# Designing an antibody Fv against a bacterial FeS cluster biogenesis protein

The surface covered by the binder was mostly beta strand, with helix and loop at its edges, and it mixed small glycines and serines with hydrophobic and charged side chains. It belonged to a bacterial FeS cluster biogenesis domain-containing protein. All structures and binding outcomes here were computed, and none was tested by experiment.

Target sequence: MLEITKTAVRQFKKLLTNSEVKDGVIRIYASGGGCCPSYGIDVLKEGLKGDKLIEKDGIKIYVEPPVFYGLKNGKISYSYLKKGFNVKQPSCC

Starting antibody: VH: QVQLTESGPGLVAPSQSLSITCTVSGFELEFMNVHWVRQPPGKGLEWLVVIEFSGGTAYNSALKSRLSISKDNSKSQVFLKMNSLQTDDTAMYYCARFAYNYYWGQGTTLTVSS VL: DIELTQSPATLSVTPGDSVSLSCRASQSVGNYLHWYQQKSHESPRLLIKYASILNSGIPSRFSGSGSGTDFTLSINSVETEDFGMYFCQQDYSFPYTFGGGTKLEIK

Predicted starting complex, target first:
Amino acid sequence: MLEITKTAVRQFKKLLTNSEVKDGVIRIYASGGGCCPSYGIDVLKEGLKGDKLIEKDGIKIYVEPPVFYGLKNGKISYSYLKKGFNVKQPSCC
Amino acid sequence: QVQLTESGPGLVAPSQSLSITCTVSGFELEFMNVHWVRQPPGKGLEWLVVIEFSGGTAYNSALKSRLSISKDNSKSQVFLKMNSLQTDDTAMYYCARFAYNYYWGQGTTLTVSS
Amino acid sequence: DIELTQSPATLSVTPGDSVSLSCRASQSVGNYLHWYQQKSHESPRLLIKYASILNSGIPSRFSGSGSGTDFTLSINSVETEDFGMYFCQQDYSFPYTFGGGTKLEIK
Repeated sequence: MLEITKTAVRQFKKLLTNSEVKDGVIRIYASGGGCCPSYGIDVLKEGLKGDKLIEKDGIKIYVEPPVFYGLKNGKISYSYLKKGFNVKQPSCC
Repeated sequence: QVQLTESGPGLVAPSQSLSITCTVSGFELEFMNVHWVRQPPGKGLEWLVVIEFSGGTAYNSALKSRLSISKDNSKSQVFLKMNSLQTDDTAMYYCARFAYNYYWGQGTTLTVSS
Repeated sequence: DIELTQSPATLSVTPGDSVSLSCRASQSVGNYLHWYQQKSHESPRLLIKYASILNSGIPSRFSGSGSGTDFTLSINSVETEDFGMYFCQQDYSFPYTFGGGTKLEIK
């Protein structure tokens, strides 16, 4: 199961607060395919058909199916030192 | 309002390097991916590279040896560099945000000519 | 790389005609196929995403169908503002690739 750390959730909450989308949700999507895909974040009014839902610390995080299965046992965290997200993939072809 | 604006040198001699900047507004780069795509005059579109929200990158393998991308989240700027320019690198260069909603910059023209 | 082959290269039509544009992928892209319109000296404009979802603000005379390798963009009753270039694009895998385009022009 994809782990989303408390530091990452805190930054997602900041994104939701600053977004023009009222009462929005986080969506994590695949940004290209293959064995080592890239990933992206979006703020939408609602999840898309087929998305998997992760609820954590009071927010809804929708995950595109390729991400949900592709980041199985992966981790999304945020580093305040580097001022950026980190995505740890469990393995790559 | 989401906007992306490219700026670059316009005219560059062969064998020189391209540096172009994408300045974004209406979103924070630390949360969003930004892509570069080019279009030679009268021809189709060619995807070049993405820089991810996390700082990760993926390059078009045909161009990877000549491309580098970086960003400064605090300045809302993405930087594309391409080395060893040739005349067939002449194109319109776009930066874009491809999530659920798609946003393209207006593009900046690069001409590579002696 | 996944090649996208568009046909025909050019369609000459009269306003009011209905047309279909083809895009064929060299391998399956699932539904990760998108359609753009591009007019001279303009940035591409997204019409259809994920093969069949009409993008916000696009007239309902545009529709898309297909999956896997064969995709179709349809324009029901072409209007004068529809003339220009049309591209398909896949984001199933890197590099993202675009079709060579179909030019829709007035007869």

Binder residues are marked heavy or light, and unmarked residues belong to the target. Numbering runs sequentially along each chain and follows no antibody scheme. Each trial was built on and compared with the current lead, initially the starting antibody.

Trial 1. The binder was modified through light D91Q, and its predicted affinity held steady. In CDR-L3, the aspartate had only grazed G32, and the glutamine only grazed S31. Light Y32 gained a hydrogen bond to R27 while light Y92 lost its backbone bond to G33, perhaps an even trade. The change was not kept.

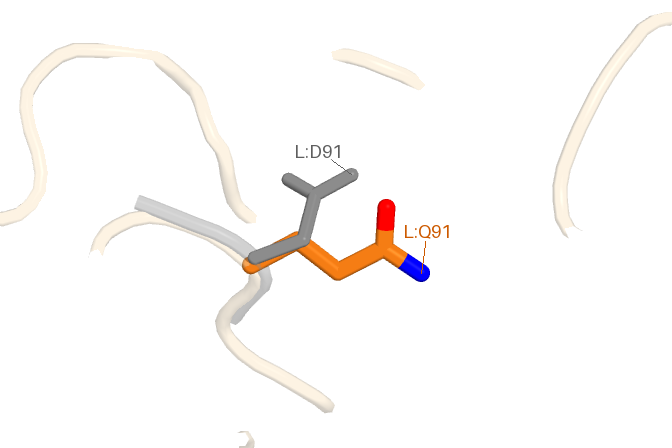
Light D91Q, with the old binder laid onto the new pose and no target residue near enough to draw; close-ups show old side chains in gray, new ones in orange and target residues in blue. Only one of the repeated predictions is pictured each time, with dashes for its possible hydrogen bonds; a bond that most other predictions lack is treated as absent in the text.

Trial 2. If light Y92P was introduced, binding was expected to stay about the same. This CDR-L3 tyrosine had bonded backbone to backbone with G33, and proline did likewise with G32. A main-chain contact may explain why such different side chains served equally. The tyrosine stayed.

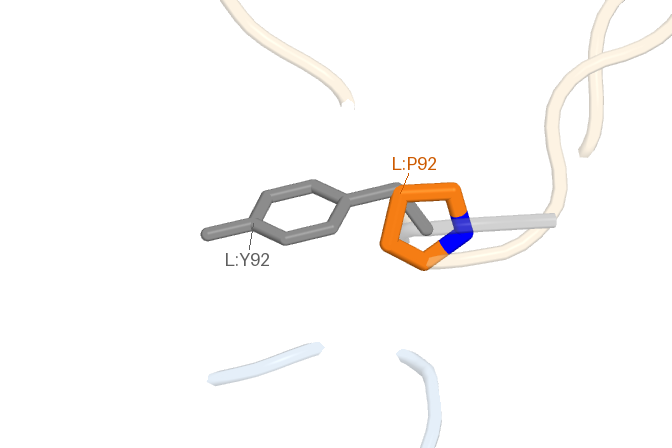
Light Y92P, with the old binder laid onto the new pose and no target residue in range.

Trial 3. As far as predicted binding went, light F94L was neutral. The CDR-L3 phenylalanine had rested against G32 and S38, whereas leucine reached only S38. A smaller hydrophobic side chain seemed adequate here, but it was not carried forward.

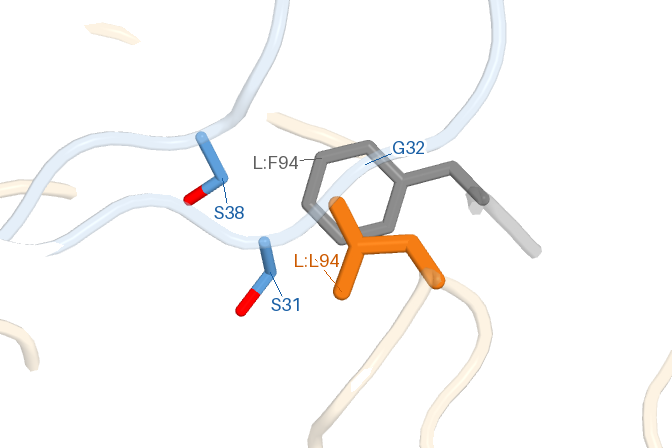
Light F94L beside target S31, G32 and S38.

Trial 4. Once heavy E52D and light D91S were in place, the binder was predicted to bind about as before. In CDR-H2, the shorter acid kept the hydrogen bond to the Y39 backbone but gave up glutamate's bonding and packing with S38. Light S91 brushed S31 where the aspartate had brushed G32. The pair was set aside.

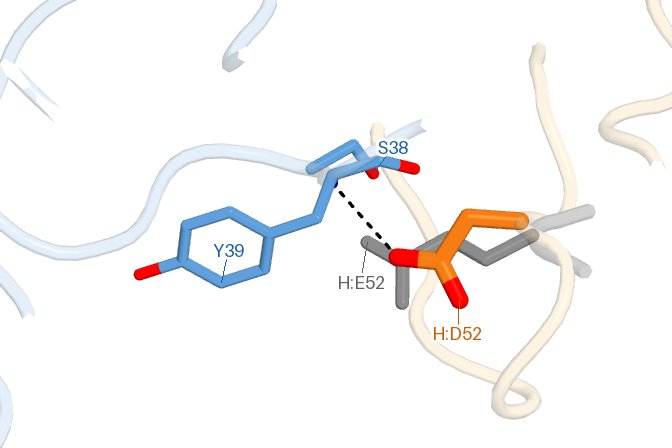
Heavy E52D beside target S38 and Y39.

Trial 5. The computed verdict on heavy E52T with heavy G56R was improved binding. Threonine surrendered the glutamate's hydrogen bonds to S38 and Y39, retaining only a faint touch. Further along CDR-H2, arginine lay against Q89 and hydrogen-bonded to it, where glycine had made no steady contact. Its long reach plausibly helped, but neither change was tested alone. This variant became the current lead.

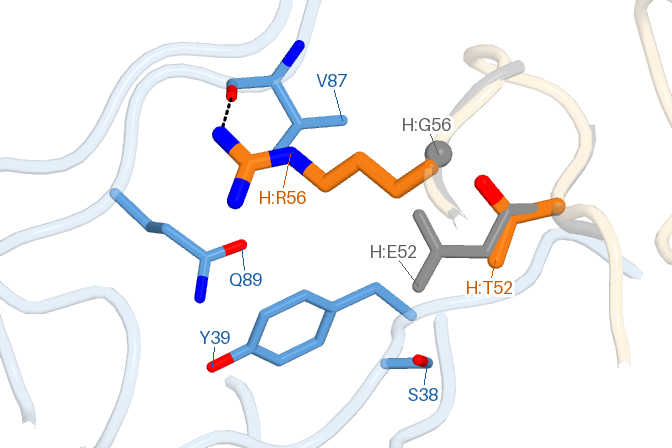
Heavy E52T and heavy G56R with target S38, Y39, V87 and Q89.

Trial 6. My read on light D91S, from the prediction, was a probable gain in affinity. In the current lead, the aspartate had bonded backbone to backbone with G32, which serine merely skimmed, so the contacts did not explain the gain. The same change had brought no benefit alongside heavy E52D, suggesting that its effect depended on the other residues present. It was carried forward.

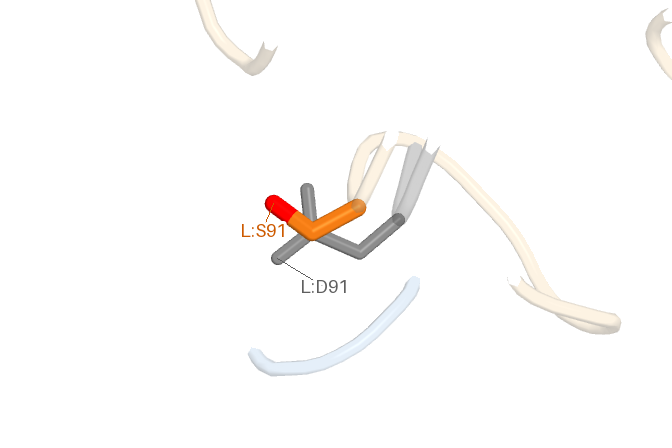
Light D91S, with no target residue close enough to draw.

Trial 7. Through heavy A99L and heavy Y100R, CDR-H3 was altered, and predicted affinity fell sharply. Leucine pressed against Y29 and D42, which alanine had scarcely reached. Arginine formed a salt bridge with D42 and bonded to the V43 backbone, but the tyrosine's backbone bond to D42 and its packing against E20 and V21 disappeared. Heavy R97 also lost a salt bridge to E20. The new side chains may have displaced the loop, though neither could be blamed alone. Both were dropped.

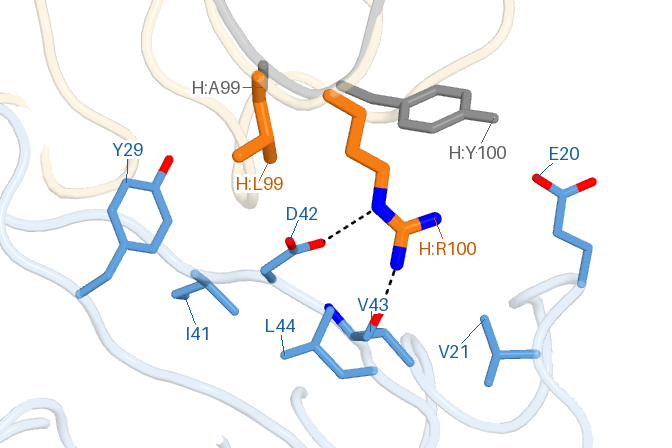
Heavy A99L and heavy Y100R near target E20, V21, Y29, D42 and V43, with the old binder laid onto the new pose.

Trial 8. If heavy T52L and heavy F98I were introduced, binding was predicted to weaken. Leucine leaned on S38 more fully than threonine had, while isoleucine in CDR-H3 grazed Y29 just as phenylalanine had. Packing was lost between heavy S54 and F85 and between heavy R56 and Q89, hinting that the pair unsettled CDR-H2. The current lead stood.

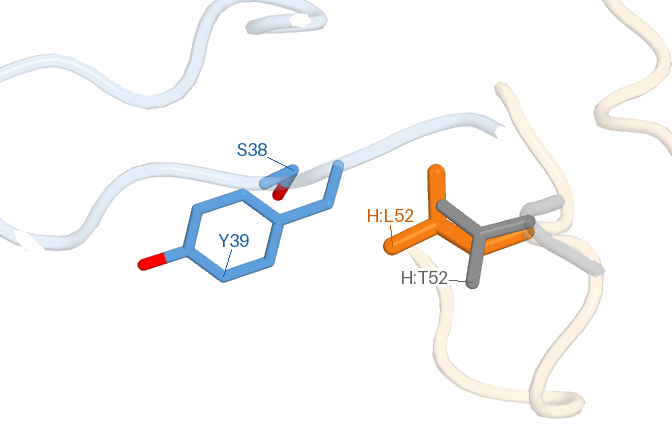
Heavy T52L beside target S38 and Y39.

Trial 9. As far as modelled binding went, heavy R56K with heavy Y100G was neutral. Lysine made only glancing contact with Q89, where arginine had packed. Glycine lost the tyrosine's contacts with E20 and V21 but preserved the backbone bond to D42, suggesting that the main chain mattered more than the ring there. Neither change was kept.

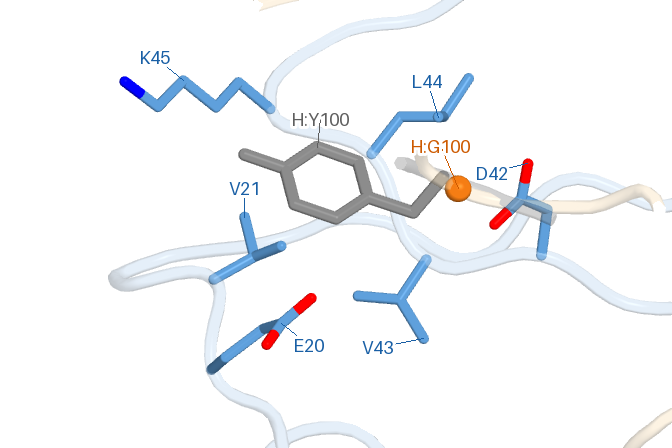
Heavy Y100G with target E20, V21, D42, V43, L44 and K45.

Trial 10. Once light N55D was made, the binder was expected to hold the target much as before. Neither residue at this CDR-L2 position made steady contact, so the added charge apparently had no partner on the target. Contacts shifted around the heavy chain without net benefit, and the asparagine stayed.

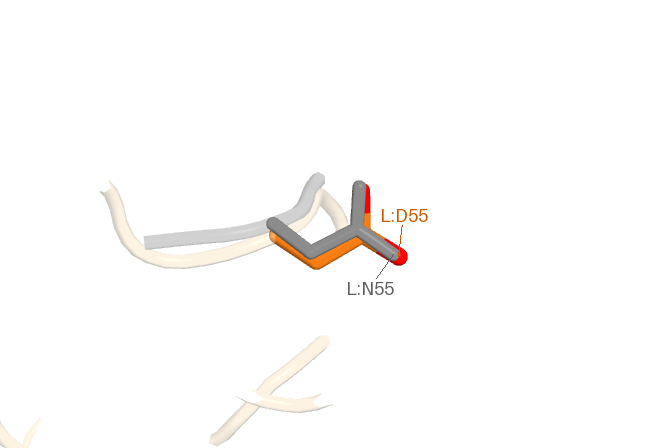
Light N55D, with the old binder laid onto the new pose and no target residue in range.

Trial 11. The verdict on heavy F53S was greatly reduced predicted binding. The CDR-H2 phenylalanine had nestled among Y39, G40, I41, F85 and V87, a largely hydrophobic patch on the strands. With serine, the binder could not be placed reliably, so its new contacts were unknown. A small polar group presumably could not replace the ring that had covered this patch. The change was rejected.

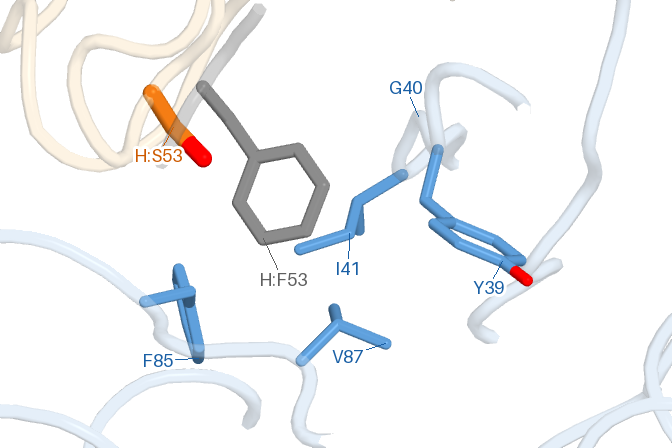
Heavy F53S with target Y39, G40, I41, F85 and V87.

Trial 12. My read on light Y50A was probably no real difference in predicted affinity. The CDR-L2 tyrosine had hydrogen-bonded to R27 and rested on L48, while alanine made no lasting contact. Those interactions were perhaps dispensable, or offset by new ones such as a bond from heavy N33 to S31. The tyrosine was retained.

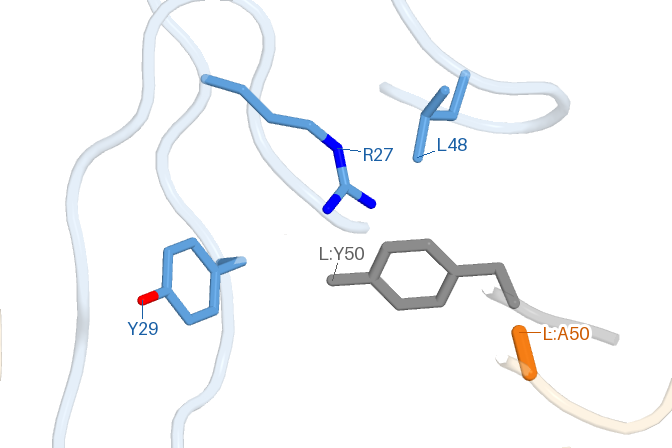
Light Y50A with target R27, Y29 and L48.

Trial 13. It was through heavy Y102K that the binder was next modified, and its predicted affinity rose. Neither side chain at this CDR-H3 position touched the target steadily. Elsewhere, heavy A99 settled against Y29, heavy Y100 met L44 and the heavy Q1 backbone bonded to E20, while other contacts vanished, including the salt bridge from heavy R97 to E20. The benefit may have come indirectly through loop positioning, but the contacts left the cause uncertain. This became the current lead.

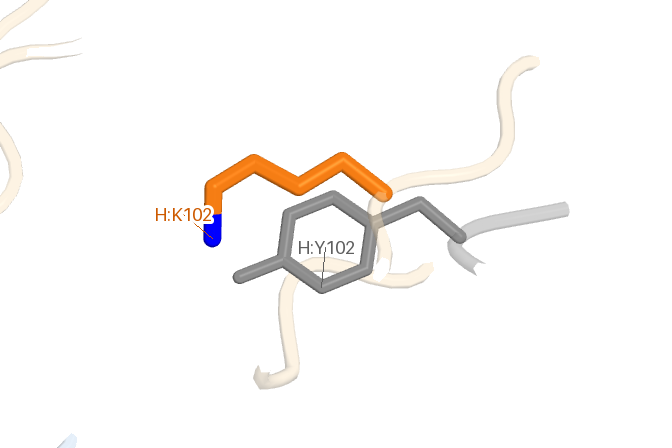
Heavy Y102K, with no target residue close enough to draw.

Trial 14. If heavy F53V was introduced, binding was expected to weaken. Valine still met I41 and F85 but lost the ring's contacts with Y39, G40 and V87, and heavy R56 lost its bond to the V87 backbone. Together with the serine result, this suggested that the patch needed size as well as hydrophobicity. The phenylalanine stayed.

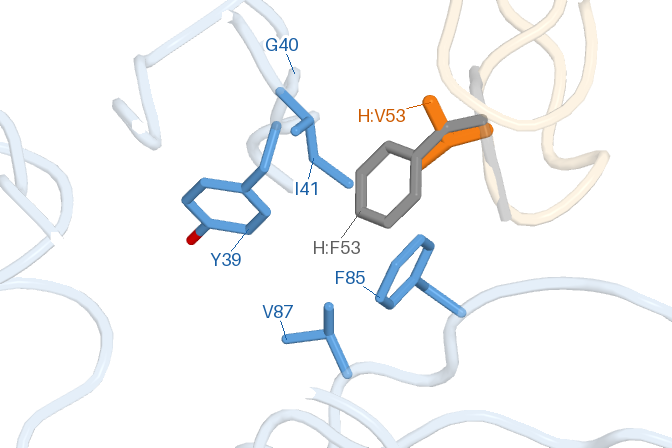
Heavy F53V with target Y39, G40, I41, F85 and V87.

Trial 15. As far as predicted binding went, heavy Y100K with light Y96N was severely detrimental. Lysine preserved the backbone bond to D42 and the packing against L44 and L48. In CDR-L3, however, light Y96 had lain against S31 and hydrogen-bonded to its side chain and backbone, and the shorter asparagine made no steady contact. That loss was the likelier cause, although the changes were not separated. Neither was kept.

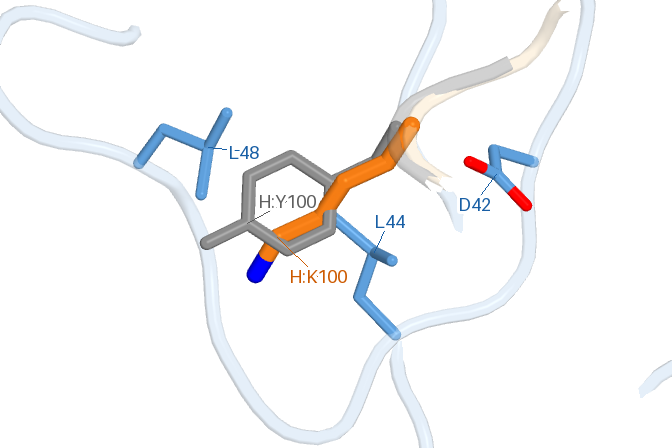
Heavy Y100K with target D42, L44 and L48.

The best design overall came from trial 13 and carried heavy E52T, heavy G56R, heavy Y102K and light D91S. It was predicted to bind far better than the starting antibody, with a confidently modelled interface.

Final antibody: VH: QVQLTESGPGLVAPSQSLSITCTVSGFELEFMNVHWVRQPPGKGLEWLVVITFSGRTAYNSALKSRLSISKDNSKSQVFLKMNSLQTDDTAMYYCARFAYNKYWGQGTTLTVSS VL: DIELTQSPATLSVTPGDSVSLSCRASQSVGNYLHWYQQKSHESPRLLIKYASILNSGIPSRFSGSGSGTDFTLSINSVETEDFGMYFCQQSYSFPYTFGGGTKLEIK

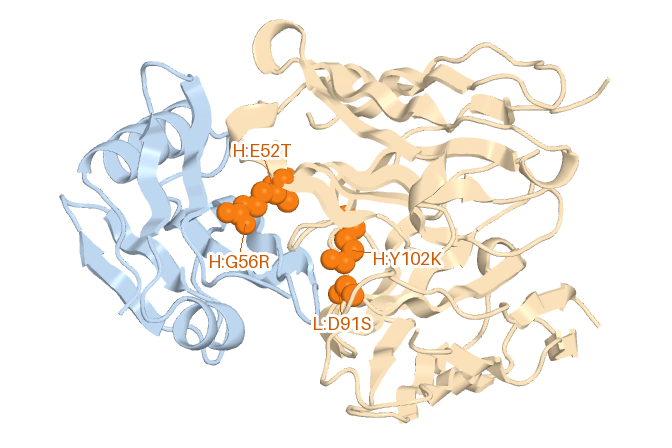
The final complex, with the target in pale blue, the binder in pale orange and side chains that differ from the start as orange spheres.

The predictions favored a large hydrophobic ring at heavy 53, spanning Y39, G40, I41, F85 and V87, and probably a tyrosine at light 96 to reach and bond with S31. At heavy 100, the backbone bond to D42 seemed more important than the ring, and the best design kept a small alanine beside it at heavy 99. Heavy F31 against Q11, L15 and F85, heavy N33 at Y39 and light Y32 at E64 also formed part of the interface, but were never varied.

Predicted gains came from threonine at heavy 52 paired with an arginine at heavy 56 that reached Q89, and then from serine at light 91 and lysine at heavy 102, both with little or no direct contact. Light 50, 55, 92 and 94 tolerated the replacements tried. The predictions argued against shrinking heavy F53, and against the pairs heavy A99L with heavy Y100R, heavy T52L with heavy F98I, and heavy Y100K with light Y96N.